# Fitting a minibinder to nucleoid-associated protein GTO62_16710

The surface this binder covers is mostly helical and rich in methionine, leucine and alanine, with polar and charged side chains among them. It belongs to our target, nucleoid-associated protein GTO62_16710 from Planctomycetota.

Target sequence: MLGGMGNIANLLKQAQQMGSRMQEMRSDLQNLRTTGAAGGGLVEVEVNGLGEILRVTIDSSLIEKQDRELIEDLIPAAANQAQAKAKEKHAEAMKEMTGGLNLPGLEDALNSLADNSSSDDRPPQGPAGQT

The starting design is a helical minibinder of 75 residues: SERELFRRAQETHMEIAKIMMETLPLTRKNRRKLEEILRELEEVEEGDVEGLEELFKEIIKFYAKVLEDLERQIQ

This is the structural model for those sequences.
Amino acid sequence: MLGGMGNIANLLKQAQQMGSRMQEMRSDLQNLRTTGAAGGGLVEVEVNGLGEILRVTIDSSLIEKQDRELIEDLIPAAANQAQAKAKEKHAEAMKEMTGGLNLPGLEDALNSLADNSSSDDRPPQGPAGQT
Amino acid sequence: SERELFRRAQETHMEIAKIMMETLPLTRKNRRKLEEILRELEEVEEGDVEGLEELFKEIIKFYAKVLEDLERQIQ
């Protein structure tokens, strides 16, 4: 079963486990939503937990007035607010993982590293270092 | 083949590093180290099995360092 596997097979398995967990974490952050607003709500911007801008909504009154300069002022303001909120949500998610934050697969990788780092070399077997 | 397994592990670690830079609140020092690791992964010659193995061991130790730093930073 595990006997006969080389160092590289174990290293790959650990990498894949951690990679899968990291991808799940990225997906969870991508699914978070926050919004920012400017001009009393005339412009709203929606972002995800990574700070990516997903949508810009402009009130029809700004379009009807053809007030390009106001739109161009309000979009950065709403976007900056949305991204600040996203940064806060991201920090809160990290805090909820505090006191035991366990990056997926890392403990398994560290345990395997301790075994694998010596598996093909001359690991000390006893305090005398006979080997 | 063993070479194919190394290539797959290399690609997986490159993806992990990119996700870490996208998602984790890394210190400046840890971000620079992660960028260095990415460059080393891209520059490793095919067939340099010992070089890849050494690099993978260093990368795993670095992941442990990042976790440790995150725990302090978040606490």

Every structure and outcome here is computed rather than measured, so read each effect on binding as a prediction. Each candidate makes changes to the baseline, the best binder so far, and is compared with it.

1. Problem: How does a candidate with Val49Ile and Ala64Ile fare against the starting design? Solution: It is predicted to fare far better. On binder helix 3, Ala64 only grazes target Leu106 and Leu110, whereas Ile64 rests against target Leu106 and Glu107. Binder position 49 has no steady contact before or after. The larger side chain at 64 plausibly fills a gap, though neither change is tested alone. Both enter the baseline.

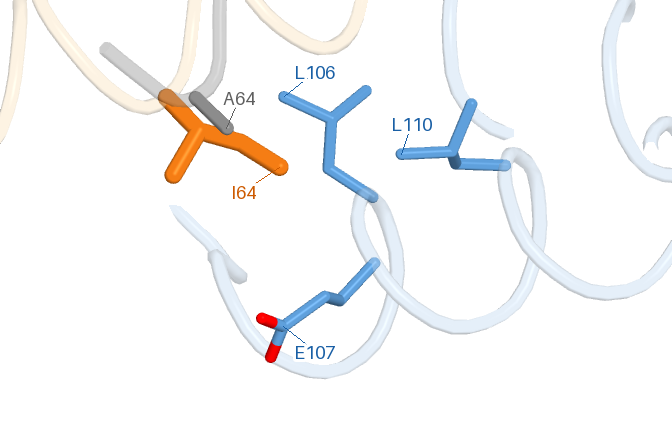
Ala64Ile beside target Leu106, Glu107 and Leu110, with the old side chain gray, the new one orange and target residues blue. The close-ups each come from a single predicted structure, whose polar contacts are dashed; some don't hold up in repeat predictions, and the text doesn't count them.

2. Problem: Imagine the baseline with Glu15Trp and Phe56Ala. How would its affinity compare? Solution: Predicted affinity is far lower, so the baseline stays. On binder helix 1, Trp15 trades a hydrogen bond to target Gln23 for packing against target Gly19 and Gln23. Binder Phe56 covers target Ile8 and Leu11, while alanine scarcely reaches the latter. Losing that hydrophobic cover may outweigh anything tryptophan adds.

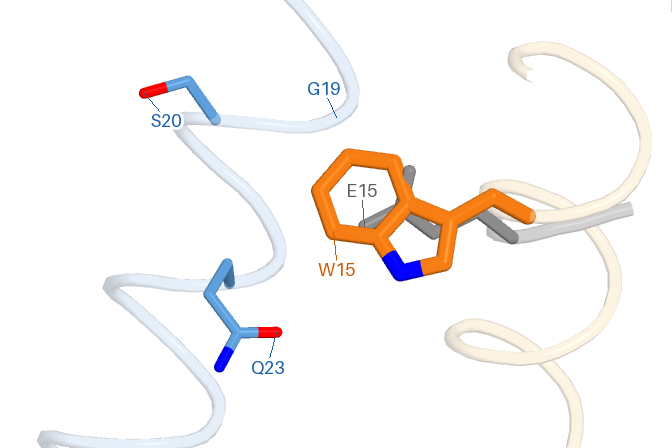
Glu15Trp with target Gly19, Ser20 and Gln23.

3. Problem: Do Lys57Glu and Ile74Ala cost us any binding? Solution: Yes, the predicted loss is large. On binder helix 3, Lys57 lies along target Leu110, Leu113 and Ala114, but glutamate keeps only Leu110. Binder Ala74 gives up isoleucine's contacts with target Met94 and Lys95. Both changes shorten a hydrocarbon chain, which probably thins the packing.

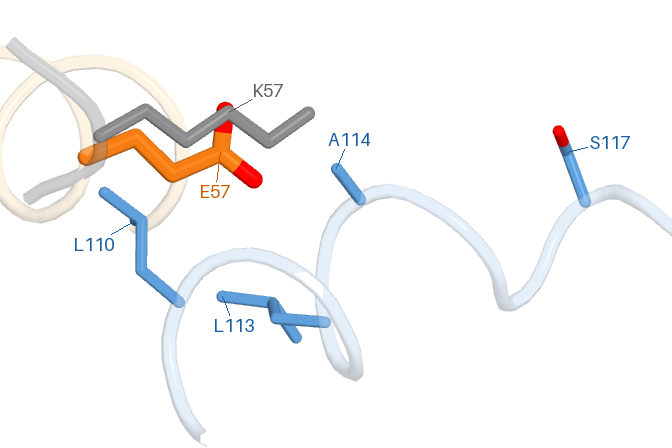
Lys57Glu with target Leu110, Leu113, Ala114 and Ser117.

4. Problem: Is there any reason to worry about Ile19Thr and Glu71Leu? Solution: Yes, binding is predicted to worsen sharply. On binder helix 1, Thr19 keeps target Met22 and Arg26 but loses Gln23. On helix 3, Leu71 gains packing against target Lys95 and Thr98, yet other binder contacts with target Leu11, Met25 and Leu101 disappear. This pair cannot tell us which change is responsible.

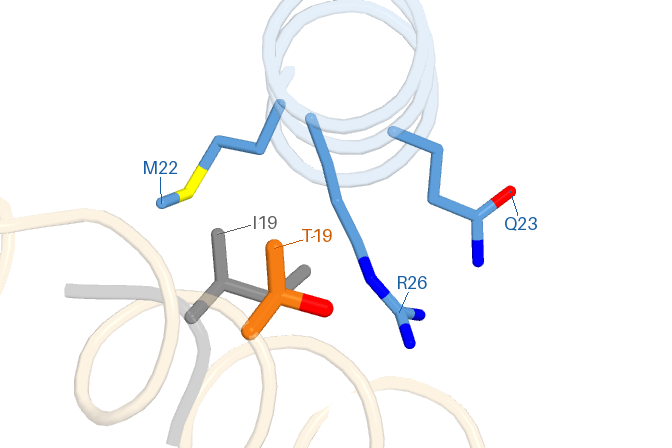
Ile19Thr with target Met22, Gln23 and Arg26.

5. Problem: Is the binder improved by Phe6His and Glu22Leu? Solution: It appears not; modelled binding is far worse. Both sit on binder helix 1. His6 still meets target Ile8, and Leu22 touches target Arg26 but cannot form glutamate's salt bridge with it. The lost charge pairing and the more polar ring at position 6 could both contribute.

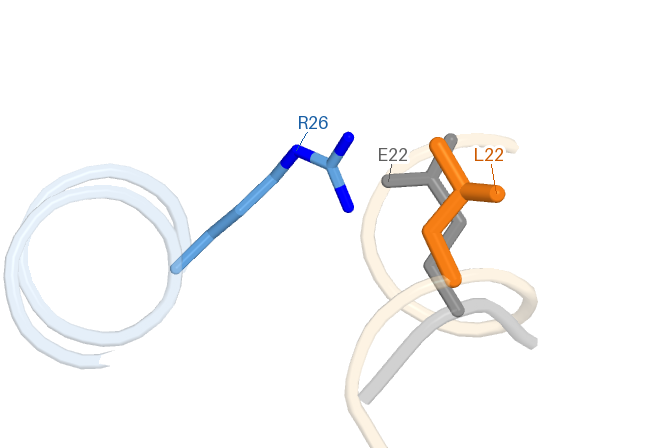
Glu22Leu with target Arg26.

6. Problem: How does the candidate carrying Phe6Tyr and Glu22Asn fare? Solution: It fares far worse in the prediction. Binder Tyr6 retains target Ile8, while the shorter, neutral Asn22 has no lasting partner. The salt bridge to target Arg26 is gone again, suggesting that it matters, although both candidates that remove it also replace binder Phe6.

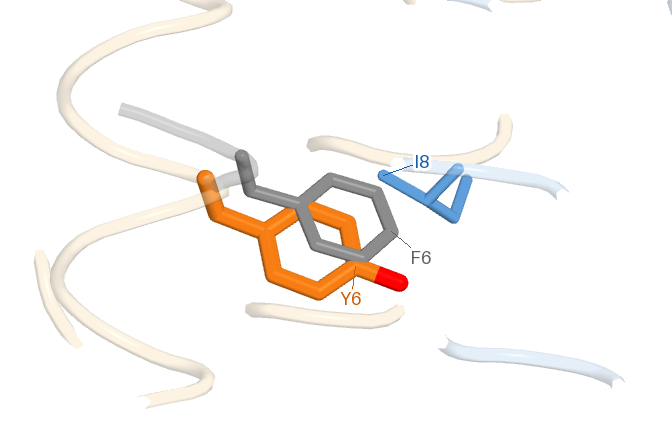
Phe6Tyr with target Ile8.

7. Problem: Suppose only Thr12Leu and Leu24Tyr distinguish a candidate from the baseline. How would affinity compare? Solution: It is expected to be far lower. In the baseline, Thr12 on helix 1 meets target Ala15 and Gln16, and the loop residue Leu24 meets target Met22 and Met94. The candidate cannot be placed reliably on the target, so crowding by the larger side chains is only a guess.

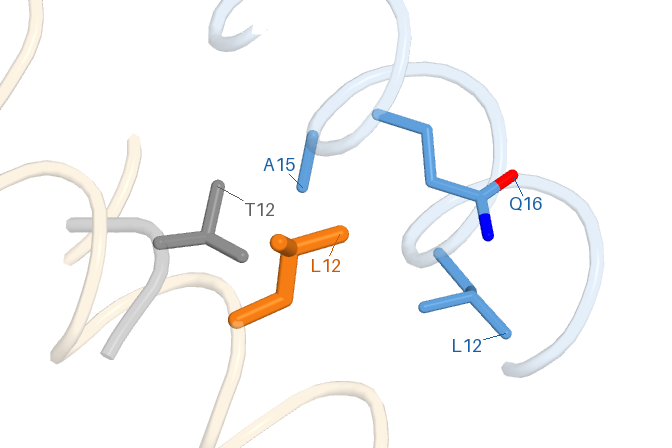
Thr12Leu with target Leu12, Ala15 and Gln16.

8. Problem: Is there a binding cost to Leu24Val and Tyr63His? Solution: Yes, a large one is predicted. Binder Val24 keeps target Met94 but loses Met22. On binder helix 3, position 63 leaves target Met18 for Met94, Met97 and Thr98 as the pose shifts. Smaller side chains may fill this methionine-rich patch less well.

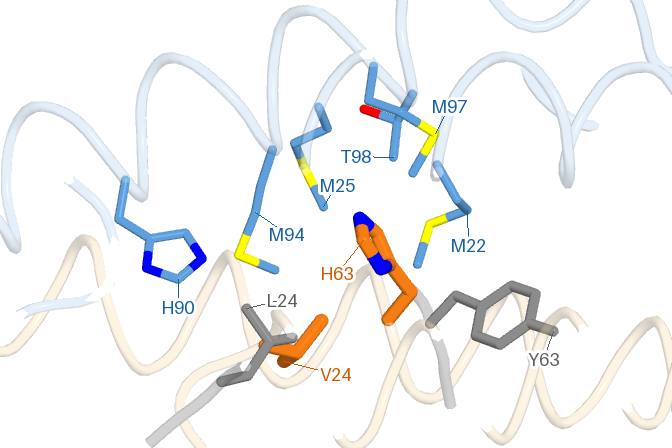
Tyr63His and Leu24Val near target Met22, Met94, Met97 and Thr98, with the old binder laid onto the new pose.

9. Problem: Should Glu15Gly and Ile19Glu concern us? Solution: Yes, computed binding is far worse. In the baseline, Glu15 hydrogen-bonds to target Gln23, and Ile19 lies against target Met22, Gln23 and Arg26. No trustworthy arrangement emerges for the candidate. Glycine may loosen the helix, and a charge may sit poorly beside methionine, but there are no new contacts to check.

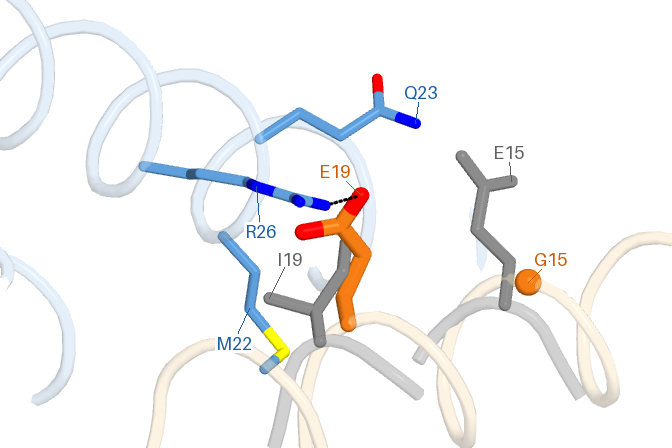
Ile19Glu and Glu15Gly with target Met22, Gln23 and Arg26.

10. Problem: Do Thr12Met and Ile64Met improve the binder? Solution: Apparently not; predicted binding worsens, and the baseline stands. Binder Met12 keeps threonine's partners, target Ala15 and Gln16. Binder Met64 only brushes target Leu106 and loses Glu107. Branched isoleucine may fill that spot better than either flexible methionine or small alanine.

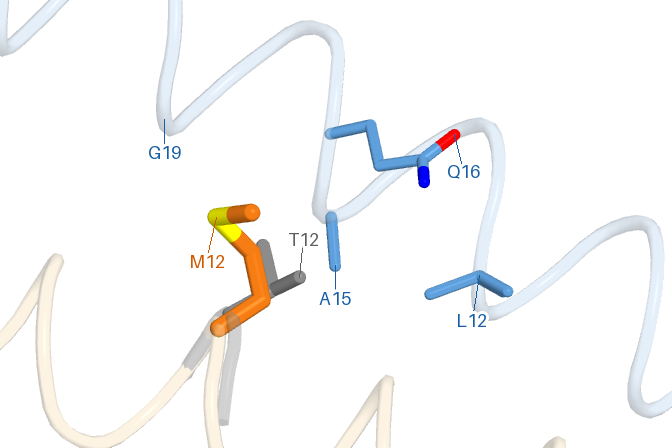
Thr12Met with target Leu12, Ala15, Gln16 and Gly19.

11. Problem: How does a candidate with Ile19Thr and Leu67Tyr fare? Solution: It is predicted to fare better. On binder helix 3, Leu67 touches target loop residues Leu101 and Leu103, whereas Tyr67 lies against target Ala91, Met94 and Lys95 in a shifted pose. Binder Thr19 keeps target Met22, loses Arg26 and hydrogen-bonds to Gln23, while binder Ala9 and His13 gain contacts. Tyrosine's broad ring may favor this new seating against the target helix. Both changes join the baseline.

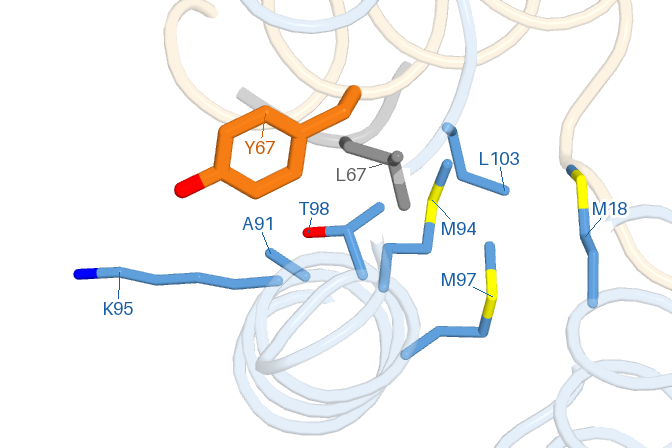
Leu67Tyr with target Ala91, Met94, Lys95 and Leu103.

12. Problem: Picture this baseline with Ala9Pro and Glu53Lys. How would affinity compare? Solution: Modelled affinity is far lower. On binder helix 1, Pro9 keeps target Leu12 but loses Ile8. On helix 3, position 53 moves from target Leu11 to Ile8, and the pose shifts. Proline lacks the backbone hydrogen that a helix relies on, making it a likely cause, though the charge reversal may also matter.

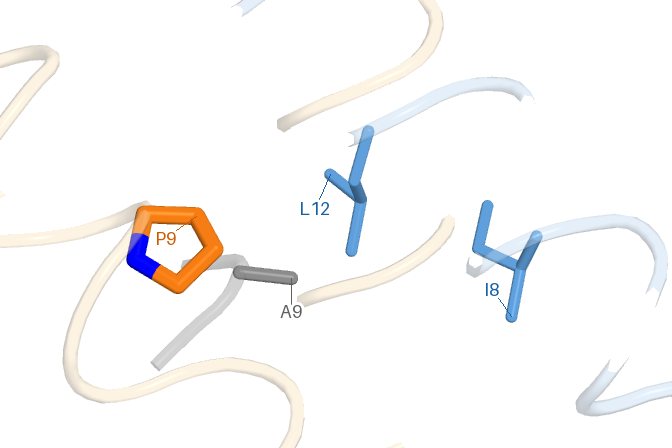
Ala9Pro with target Ile8 and Leu12.

13. Problem: Do we give up any binding with Leu52Val and Glu71Asn? Solution: Yes, a great deal in the prediction. On binder helix 3, position 52 only skims target Ile8 either way, and Asn71 gains a hydrogen bond to target Thr98. The binder shifts, however, with its Phe6 and Ala9 leaving target Ile8 and its His13 leaving target Leu11. Those losses may outweigh the new bond.

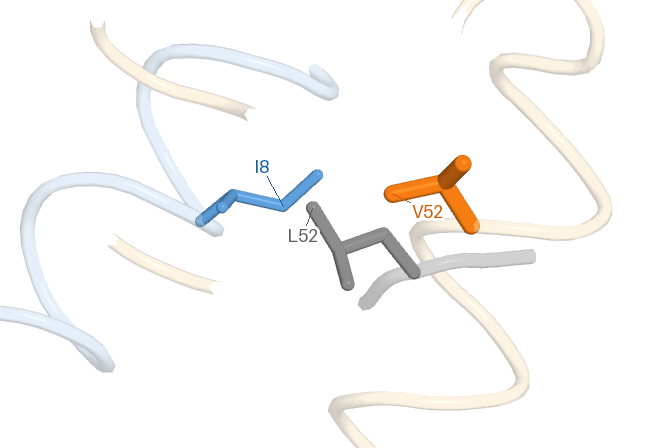
Leu52Val near target Ile8, with the old binder laid onto the new pose.

14. Problem: Need we worry about Glu15Gln and Thr19Ile? Solution: No, predicted binding is about the same, and the baseline is kept. Binder position 15 has no stable contact either way. Binder Ile19 still meets target Met22 and replaces the hydrogen bond to target Gln23 with packing. That bond seems dispensable, which points toward Leu67Tyr as the main contributor in candidate 11.

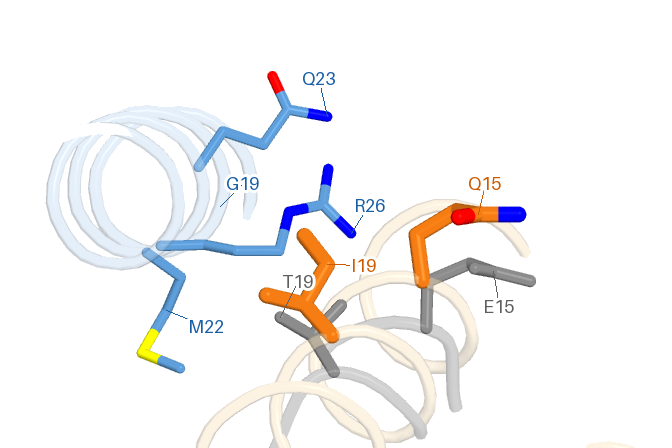
Thr19Ile and Glu15Gln with target Gly19, Met22, Gln23 and Arg26.

15. Problem: Is the design improved by His13Ser and Leu24Arg? Solution: It appears not; computed binding falls steeply. On binder helix 1, His13 reaches target Leu11 and Ala15, while serine hardly reaches even Ala15. In the binder loop, Arg24 loses leucine's contact with target Met94 and finds no steady replacement. Both polar substitutes probably leave nonpolar surface uncovered.

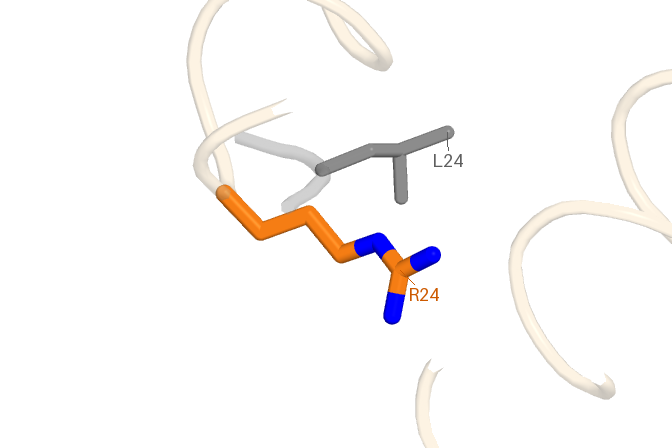
Leu24Arg, with the old binder laid onto the new pose and no target residue near enough to draw.

16. Problem: How does the candidate with Ala9Val and Lys29Glu fare? Solution: It is predicted to fare about equally, so neither change is kept. Binder Val9 adds target Leu11 to alanine's partners, Ile8 and Leu12, while binder His13 loses target Ala15, perhaps an even trade. Position 29, on binder helix 2, makes no regular target contact with either charge.

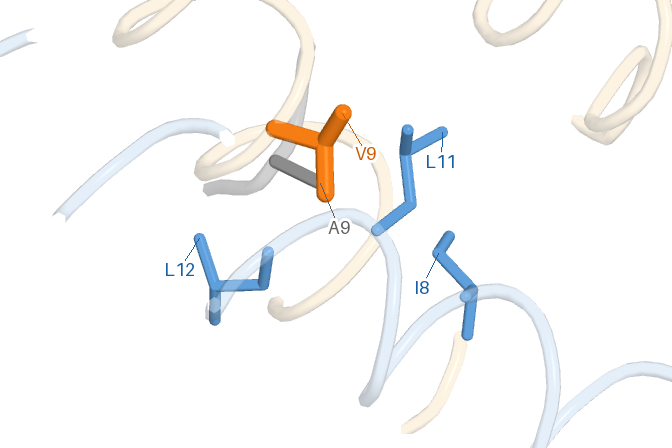
Ala9Val with target Ile8, Leu11 and Leu12.

17. Problem: Imagine adding just Met20Phe and Tyr63Trp. How would affinity compare? Solution: Expected affinity is far lower. On binder helix 1, Phe20 keeps target Met22 and adds Met18. Binder Trp63 stays among the target's methionines but hydrogen-bonds to target Thr98 instead of the Met94 backbone. Binder Phe56 also loses target Ala15 and Pro104, so the bulkier rings may disturb the fit elsewhere.

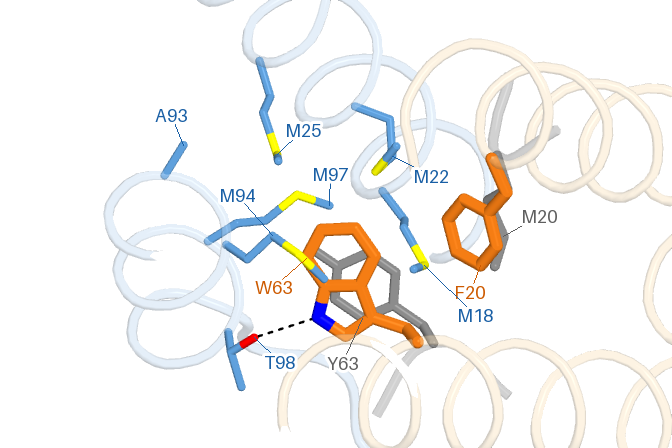
Tyr63Trp and Met20Phe with target Met18, Met22, Met25, Met94, Met97 and Thr98.

18. Problem: Do Glu2Leu and Tyr67Phe cost anything in binding? Solution: Yes, a loss is predicted. Position 2, on binder helix 1, touches target Met5 either way. As the pose shifts, binder Phe67 leaves target Ala91, Met94 and Lys95 for Met18, Met22, Met97, Leu101 and Leu103. Leucine also reached those last two, suggesting that tyrosine's hydroxyl steers the ring away from that greasy site, although the change is not isolated.

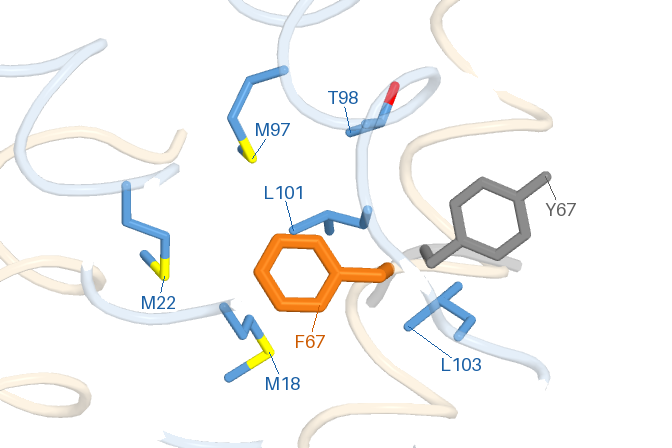
Tyr67Phe near target Met18, Met22, Met97, Leu101 and Leu103, with the old binder laid onto the new pose.

19. Problem: Are Phe56Leu and Leu70Ile any cause for concern? Solution: Yes, modelled binding is far worse. On binder helix 3, Phe56 spans target Gln14, Ala15, Met18 and Pro104, whereas Leu56 meets target Ile8 and Leu11. Binder position 70 moves from target Lys87, His90 and Ala91 to Met94. Both substitutes are hydrophobic, yet the pose shifts, so shape seems to matter too.

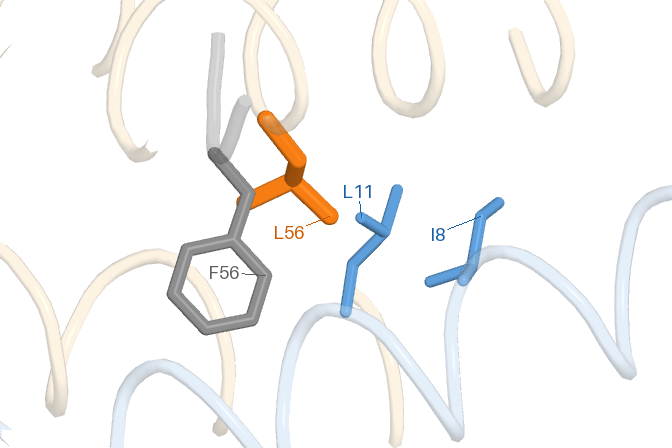
Phe56Leu near target Ile8 and Leu11, with the old binder laid onto the new pose.

The best design overall is candidate 11, which carries Ile19Thr, Val49Ile, Ala64Ile and Leu67Tyr. It is predicted to bind far better than the start, with a confidently modelled interface.

Final sequence: SERELFRRAQETHMEIAKTMMETLPLTRKNRRKLEEILRELEEVEEGDIEGLEELFKEIIKFYIKVYEDLERQIQ

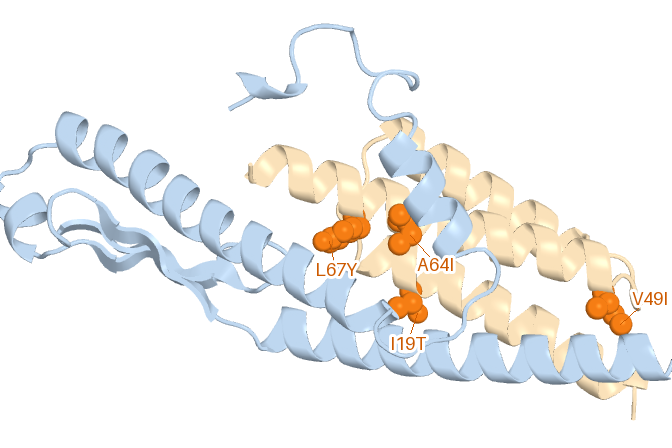
The final complex, with the target pale blue, the binder pale orange and the side chains that differ from the start as orange spheres.

So what does this target want? The predictions favor two binder helices laid along its largely nonpolar surface. On helix 3, they favor branched Ile64 against target Leu106, Ala109, Leu110 and Leu113, and Tyr67 against target Ala91, Met94 and Lys95. Binder Phe56 and Tyr63 supply aromatic rings beside the target's methionines, while binder Ile49, Leu70 and Ile74 extend the packing at either end.

On helix 1, the predictions favor small alanine or valine at position 9, histidine at 13 beside target Leu11, threonine or isoleucine at 19 beside target Met22, and glutamate at 22 to pair with target Arg26. In the following binder loop, they favor Leu24 against target Met94.

They disfavor proline or glycine within helix 1, loss of the salt bridge, smaller side chains at binder positions 56 and 74, and extra bulk at 20 and 63 together. Because the changes come in pairs, these preferences are inferences. Judge any new contact by what happens across the whole interface, since local gains here often come with losses elsewhere.